Target, TrfB transcriptional repressor protein domain-containing protein from Methylococcaceae: MADADFSRAYAMSPAPEIDNELFERVSRQLRRWSDRSIGVAKSIIIDGLSLSEAASKHDMSPQQANVIRARFVEKADKVRLESFMEREKPKRPNVELDAFKPEILILDEKGYTVEQIISFLAENNVIATATTIRNFLKGN
Starting nanobody, numbered straight along the chain: EVQLVESGGGLVQAGGSLGLSCSASGLTFRINAMGWYRQAPGKQREFVARITRRGSTDYADTVKGRFTISRDNAKNTVYLQMNSLKPEDTAVYYCSSVDYGGNQYWGQGTLVTVSS

Here is the predicted structure of the unmutated complex.
Amino acid sequence: MADADFSRAYAMSPAPEIDNELFERVSRQLRRWSDRSIGVAKSIIIDGLSLSEAASKHDMSPQQANVIRARFVEKADKVRLESFMEREKPKRPNVELDAFKPEILILDEKGYTVEQIISFLAENNVIATATTIRNFLKGN
Amino acid sequence: EVQLVESGGGLVQAGGSLGLSCSASGLTFRINAMGWYRQAPGKQREFVARITRRGSTDYADTVKGRFTISRDNAKNTVYLQMNSLKPEDTAVYYCSSVDYGGNQYWGQGTLVTVSS
């Protein structure tokens, strides 16, 4: 059994709803899209026309209509994520480590171990785990 | 596997009424658009009615004011209430579902005959 069935099942998971409000928000961010392209996406996503019906209505191939629909959905996924991040804040701030960023990077560059970096931070009243330091170094 | 099963077809006299239903399985009914198409003998299949995921409806001009589409998401069922039937409404009626990919799925059809 090829992994294609798993990939197809994952891709076939129910897509989150794109209601009129989200559709309009996504459309406003697609500044370079023609009215025709927005119209094709609306015909499929909101109005429920098939690819063939939407393509015929907007004078294009079903393949082109599908590309447009897919790109609209991709943008919608990004807009949903952006909306979540505007509403919610990360609960794991790295404020204490950021204050020592130059020192941490210097110690790493000069070959000090993560455990030695932890010791340096502890001397400065900052408590960090090895995992936290490793992730901090990967991100910088 | 997607399955759409129509029921409610039959013989009815002109001016009469008939209700069709379509049970859906193997798809996410709540987020798909649902619809009805029909095909009269010797003619191409034509659009009759559509109901969107949010309940907005659209109708062919030939049936506006006489036909009503509705959906019951709890029962995964779409309905077509047909009133003031005319002989030209005689056709095989097909249930349809359209997902966000624009993929269209069809039922087997149910025959509606409207006699003079």
């Amino acid at each position: 059994m090829a992994d294609a069935d798993f990939s197809r099942a994952y891709a076939m998971s129910p897509a989150p709803e794109i209601d009129n409000e989200l559709f309009e928000r996504v459309s406003r961010q697609l500044r370079r899209w023609s009215d025709r392209s927005i119209g094709v996406a609306k015909s499929i996503i909101i109005d429920g026309l098939s690819l063939s019906e939407a393509a015929s209505k907007h004078d294009m191939s079903p393949q082109q209509a599908n590309v447009i629909r897919a790109r609209f959905v991709e943008k919608a996924d990004k807009v949903r994520l952006e909306s979540f991040m505007e509403r919610e804040k990360p609960k794991r701030p790295n404020v204490e480590l950021d204050a020592f960023k130059p020192e941490i990077l210097i110690l790493d560059e000069k070959g000090y171990t993560v455990e030695q970096i932890i010791s340096f931070l502890a001397e400065n009243n900052v408590i960090a785990t090895a995992t936290t330091i490793r992730n901090f170094l990967k991100g910088n | 596997e997607v399955q759409l099963v129509e029921s409610g077809g039959g013989l009815v006299q002109a001016g009469g009424s008939l209700g069709l239903s379509c049970s859906a399985s193997g798809l996410t009914f709540r987020i798909n658009a649902m619809g009805w198409y029909r095909q009269a003998p010797g003619k191409q299949r034509e659009f009759v009615a559509r109901i969107t995921r949010r309940g907005s409806t659209d109708y062919a001009d030939t049936v506006k004011g006489r036909f009503t589409i509705s959906r019951d998401n709890a029962k995964n069922t779409v309905y077509l209430q047909m009133n003031s039937l005319k002989p030209e409404d005689t056709a095989v009626y097909y249930c349809s579902s359209v997902d966000y990919g624009g993929n269209q799925y069809w039922g087997q059809g149910t025959l509606v005959t409207v006699s003079s």
Every structure and every change in binding described here comes from a prediction model, not from a lab measurement, and whether any of these nanobodies really binds is unknown.

The starting nanobody is the first reference. The first mutant carries R54Q + D58Y + Q104E, two changes in the binder's CDR2 and one in CDR3. What the old residues touch cannot be said, because the reference has no reliably placed pose. In predicted binding, the mutant roughly matches the reference, which stays as it is. In the mutant's model, Q54 rests against the target's D19, Y58 H-bonds to the target's D47, and E104 H-bonds to the target's S50 while sitting close to the target's E53. Two negative charges near each other probably repel, which may offset what the other changes bring.

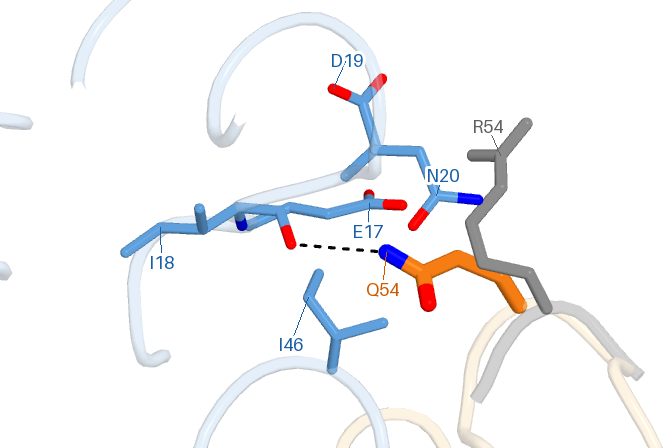
R54Q in close-up, with the old side chain in gray, the new one in orange and target residues E17, I18, D19, N20 and I46 in blue. Dashes in these pictures mark polar contacts in a single prediction; the description keeps to bonds found in a majority of the models.

The next mutant carries L27F + D58Y + Y100T, one change in each CDR of the binder. The old contacts are again unreadable. When the three are introduced into the reference, predicted binding to the target improves, and all three are carried forward. F27 finds no lasting contact on the target, Y58 again H-bonds to the target's D47, and T100 only grazes the target's I44 and R69. Replacing an acid with a neutral tyrosine beside D47 probably helps, though D58Y also sits in the previous mutant, so it cannot be given the credit alone.

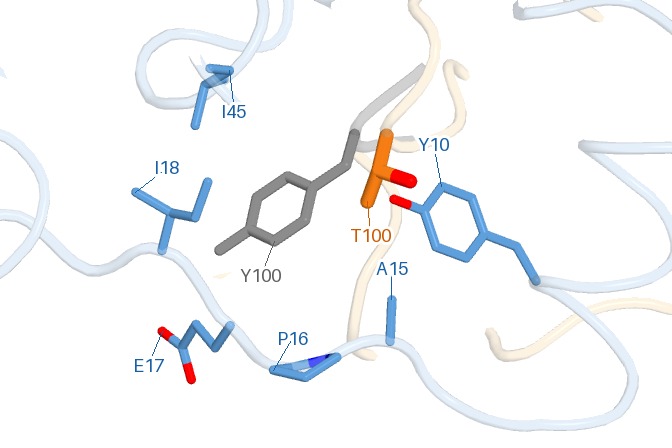
Y100T in close-up, with target residues Y10, A15, P16, E17, I18 and I45.

R54Q now comes by itself. In the reference, R54 in CDR2 forms a salt bridge with the target's E17. The change renders the binder stickier toward the target by prediction, a plain gain, and Q54 joins the reference. Q54 makes only light contact with the target's I18, D19, N20 and I46. The binder's R30 meanwhile forms its own salt bridge with E17, so the charge pairing there is likely handed over rather than lost.

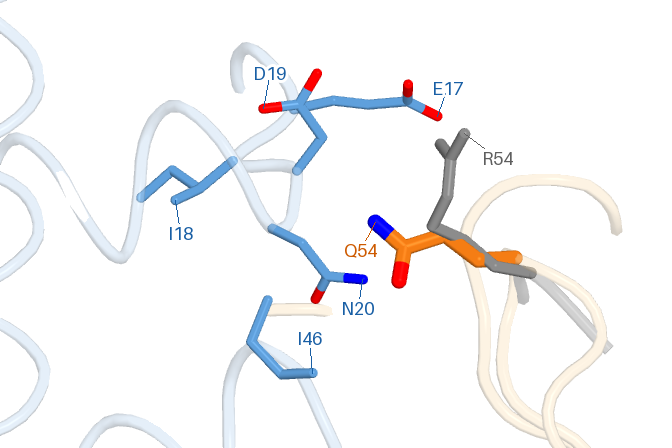
R54Q in close-up, with target residues E17, I18, D19, N20 and I46.

The following mutant carries F27L + R53Y + G101A. In the reference, F27 has no lasting contact. R53 in CDR2 lies against the target's E17 and H-bonds to the backbone of the target's I18 and I45, and G101 in CDR3 lightly meets the target's L51, N66 and R69. Calculations indicate that the trio strongly disfavors complex formation with the target, so the reference stands. L27 is as idle as F27, Y53 keeps E17 and the bond to I18 but loses the one to I45, and A101 still has only light contacts. Y58 now also rests against the target's D47. One lost H-bond hardly explains so large a predicted drop, and the three changes cannot be separated.

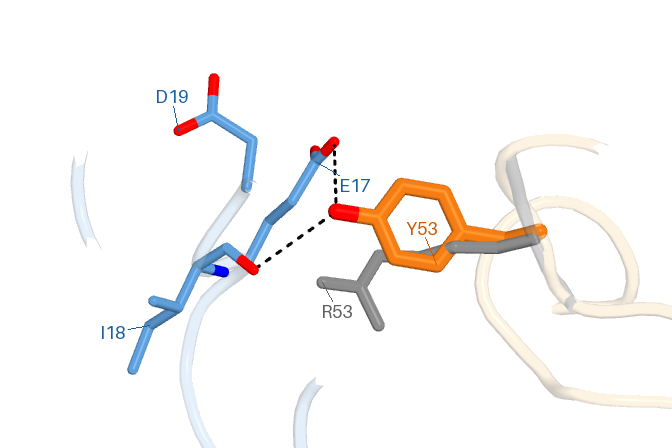
R53Y in close-up, the old binder laid onto the new pose, with target residues E17, I18 and D19.

T57I is a single change in CDR2, where T57 has no lasting contact with the target. The mutant about matches the reference in predicted binding and is not carried forward. I57 has no lasting contact either. Elsewhere, Q54 settles against the target's D19. A side chain that does not reach the target probably has little say in binding.

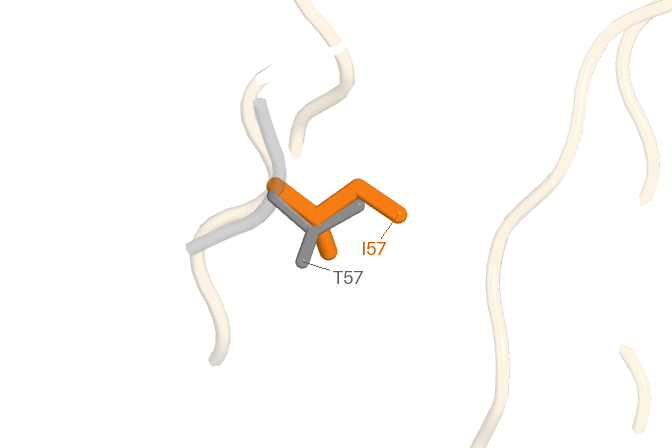
T57I in close-up, with no target residue close enough to be drawn.

The next mutant carries Q54G + Y58D + T100Y. In the reference, Q54 lightly touches the target's I18, D19, N20 and I46, Y58 H-bonds to the target's D47, and T100 grazes the target's A15, I44 and R69. When the three are introduced into the reference, predicted binding to the target declines, and the reference stays. G54 and D58 hold nothing, and the binder's R50 loses its H-bond to the backbone of D47. Y100 gains contacts with the target's E17 and I45 and an H-bond to the backbone of I18, while V98 comes to rest on the target's G48. An acid at 58 facing the acidic D47 is a likely cost, though it is not isolated here.

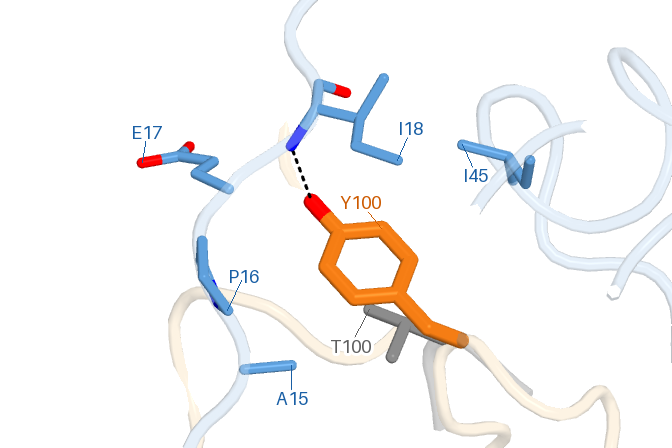
T100Y in close-up, the old binder laid onto the new pose, with target residues A15, P16, E17, I18 and I45.

F29S is a single change in CDR1, where F29 has no lasting contact with the target. By prediction it renders the binder far stickier toward the target, and S29 joins the reference. S29 now sits against the target's P14. Around it, N32 gains H-bonds to the backbone of the target's I44 and I45, and Q54 gains one to the backbone of I18. In exchange, R30 gives up its salt bridge with E17 and R53 its H-bonds to the backbone of I18 and I45. A small, polar side chain probably lets this loop sit closer than a bulky aromatic does.

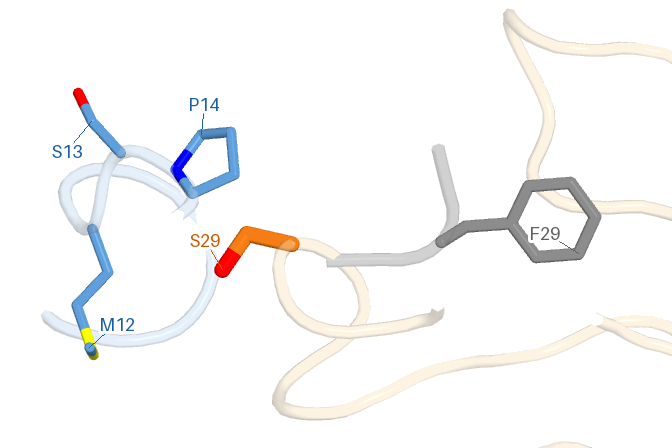
F29S in close-up, the old binder laid onto the new pose, with target residues M12, S13 and P14.

The following mutant carries A33S + R53S + T57I. In the new reference, A33 in CDR1 lies against the target's G48, R53 now only grazes the target's A15 and E17, and T57 still has no lasting contact. Calculations indicate that the trio is about neutral toward complex formation with the target, so the reference is unchanged. S33 keeps G48 and adds an H-bond to its backbone, S53 grazes E17, and I57 stays idle. R30 also leans on E17, and V98 on the target's L49. Since R53 and T57 do little in the reference, there is probably little to lose.

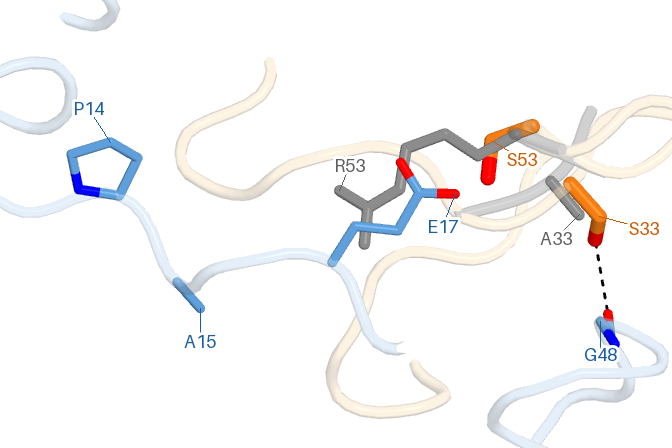
A33S and R53S in close-up, with target residues P14, A15, E17 and G48.

The next mutant carries F27G + R53Y + G102A. In the reference, F27 lies against the target's M12, R53 grazes A15 and E17, and G102 in CDR3 joins its backbone to that of the target's L51 by an H-bond. The mutant underperforms the reference in predicted binding and is dropped. G27 touches nothing, Y53 rests against E17, and A102 keeps the backbone bond while also meeting the target's S50 and L51. The contact lost is the hydrophobic one between F27 and M12, a plausible cause, but the changes came together.

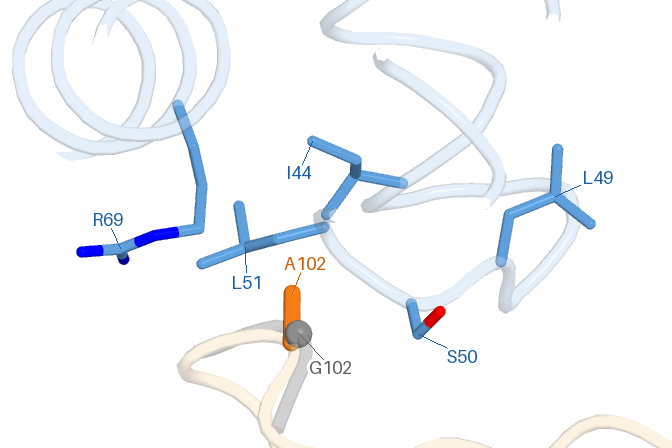
G102A in close-up, with target residues I44, L49, S50, L51 and R69.

Another mutant carries S29H + V98S + G101Q. In the reference, S29 lies against the target's P14, V98 in CDR3 against the target's S50, and G101 lightly touches L51, N66 and R69. When the three are introduced into the reference, predicted binding to the target declines sharply, and the reference stays. H29 loses P14, S98 trades S50 for an H-bond to the backbone of G48, and Q101 gains nothing over glycine. N32 loses its bond to the backbone of I45, although R30 gains an H-bond to the backbone of A15 and R53 a salt bridge with E17. Histidine may be too large for the place serine fills, but no one change can be blamed.

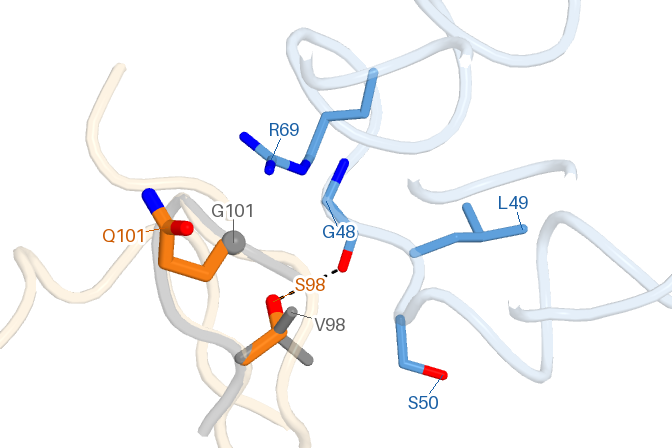
G101Q and V98S in close-up, with target residues G48, L49, S50 and R69.

V98N changes one CDR3 residue, the valine that lies against the target's S50. By prediction it renders the binder less sticky toward the target, and V98 is kept. N98 still meets S50 and adds an H-bond to the backbone of G48. However, Q54 loses its H-bond to the backbone of I18, and Q104 its H-bond to S50. A polar side chain probably suits this spot less well than a hydrophobic one, even with a new H-bond.

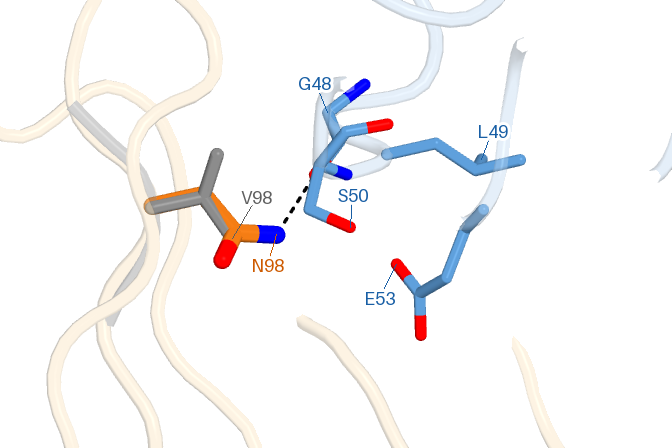
V98N in close-up, with target residues G48, L49, S50 and E53.

The next mutant carries S29F + Q54N + Y58D. In the reference, S29 lies against P14. Q54 H-bonds to E17 and to the backbone of I18 and rests on E17 and D19, and Y58 H-bonds to D47 and lies against it. Calculations indicate that the trio strongly disfavors complex formation with the target, and the reference stands. All three new residues lack lasting contacts, and the whole binder shifts. N32 loses its bonds to the backbone of I44 and I45, and R50 its bond to the backbone of D47, while new salt bridges link R50 to E53 and R53 to E17. Placing an acid near D47 is one likely cost among several possible ones.

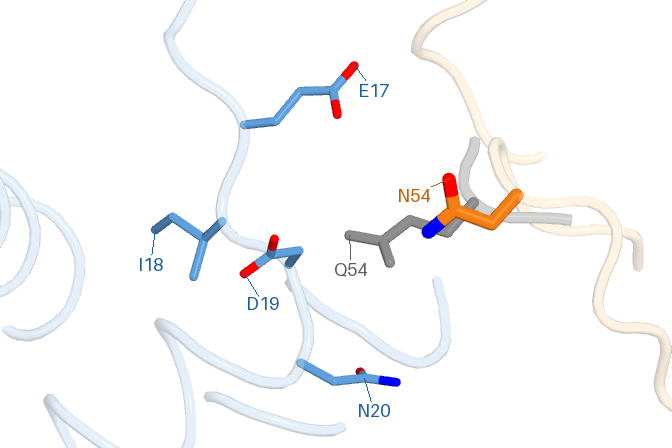
Q54N in close-up, with target residues E17, I18, D19 and N20.

T57I returns, now on the reference that has S29. T57 has no lasting contact with the target. The mutant again about matches the reference in predicted binding and is not carried forward. I57 also has no lasting contact, which probably explains the indifference.

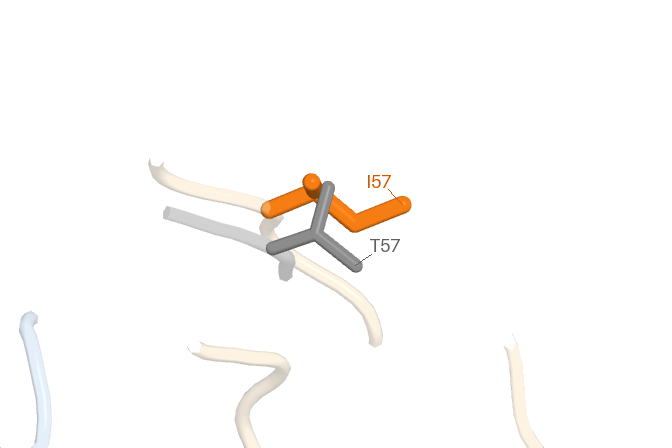
T57I in close-up, with no target residue close enough to be drawn.

A33S comes alone in CDR1, where A33 lies against the target's G48. When it is introduced into the reference, predicted binding to the target holds about steady, and A33 stays. S33 keeps G48 and adds an H-bond to its backbone. The contacts do not show why the extra bond brings no gain.

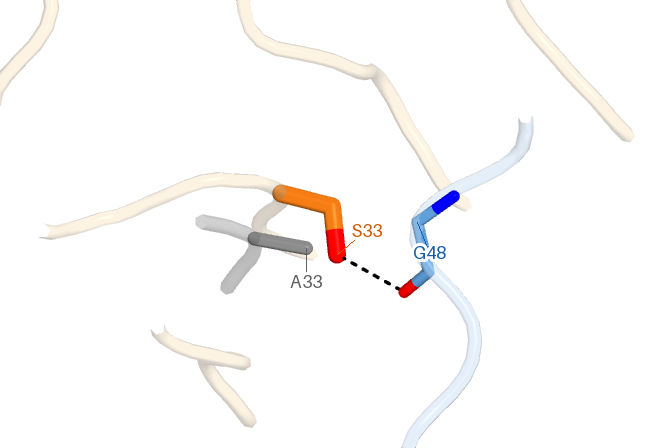
A33S in close-up, with target residue G48.

Another mutant carries S29A + R50Y + Y58H. In the reference, S29 lies against P14, R50 in CDR2 H-bonds to the backbone of D47 and rests on G48 and L49, and Y58 H-bonds to D47 and lies against it. By prediction, the trio renders the binder far less sticky toward the target, and the reference stays. The mutant has no trustworthy pose, so its new contacts cannot be read. Three contact-making residues change at once, and the blame cannot be divided.

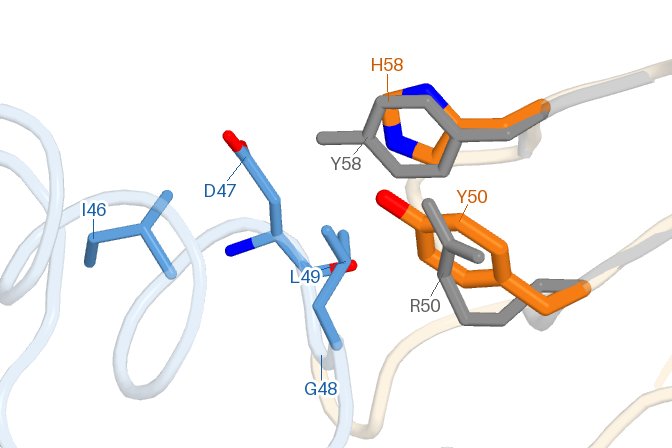
R50Y and Y58H in close-up, the variant laid onto the earlier design's pose, with target residues I46, D47, G48 and L49.

The next mutant carries S29G + R50G + T52S. S29 and R50 have the contacts just described, and T52 in CDR2 lies against D47. Calculations indicate that the trio strongly disfavors complex formation with the target, so the reference remains. Again no pose is reliable enough to read. Glycine has no side chain to replace arginine's reach to D47, G48 and L49, a likely part of the loss, though not an isolated one.

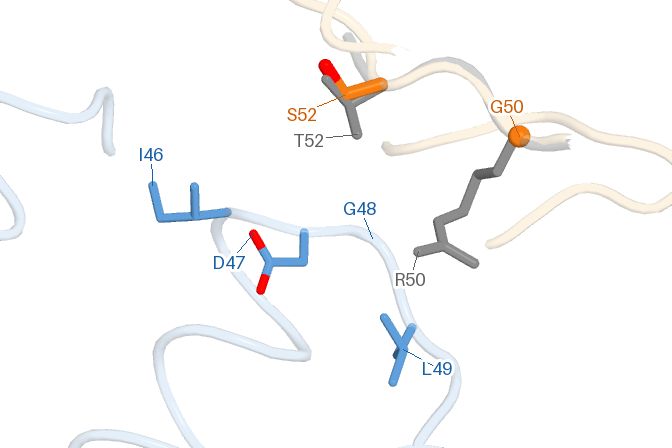
R50G and T52S in close-up, the variant laid onto the earlier design's pose, with target residues I46, D47, G48 and L49.

The best design overall is therefore the reference set by F29S. It differs from the starting nanobody by L27F + F29S + R54Q + D58Y + Y100T, and its predicted binding is far better.

Best design: EVQLVESGGGLVQAGGSLGLSCSASGFTSRINAMGWYRQAPGKQREFVARITRQGSTYYADTVKGRFTISRDNAKNTVYLQMNSLKPEDTAVYYCSSVDTGGNQYWGQGTLVTVSS

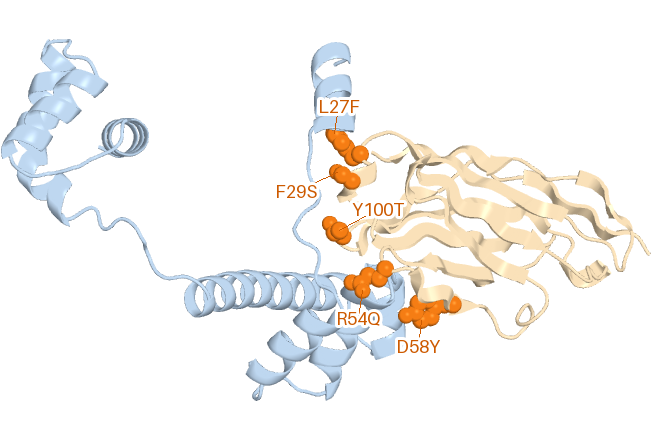
The whole final complex, with the target in pale blue, the binder in pale orange and the side chains that differ from the start as orange spheres.

For this target, the predictions favor a small, polar serine at 29, beside P14; F29S shows this alone, and mutants with H, F, A or G there all fall far behind, though always with other changes. They favor glutamine over arginine at 54, near E17 and D19, and a hydrophobic valine at 98, against S50. With less certainty, because the changes came in groups, they favor tyrosine at 58, H-bonding to D47, arginine at 50, reaching the backbone of D47, and phenylalanine at 27, against M12. N32, which H-bonds to the backbone of I44 and I45, also appears to carry the interface, but it is never changed. Positions 33 and 57 tolerate the changes tried. The clearest thing to avoid is added negative charge facing the target's own acids: aspartate at 58 near D47 and, more tentatively, glutamate at 104 near E53. An extra H-bond is no promise of a gain either, as A33S and V98N both show.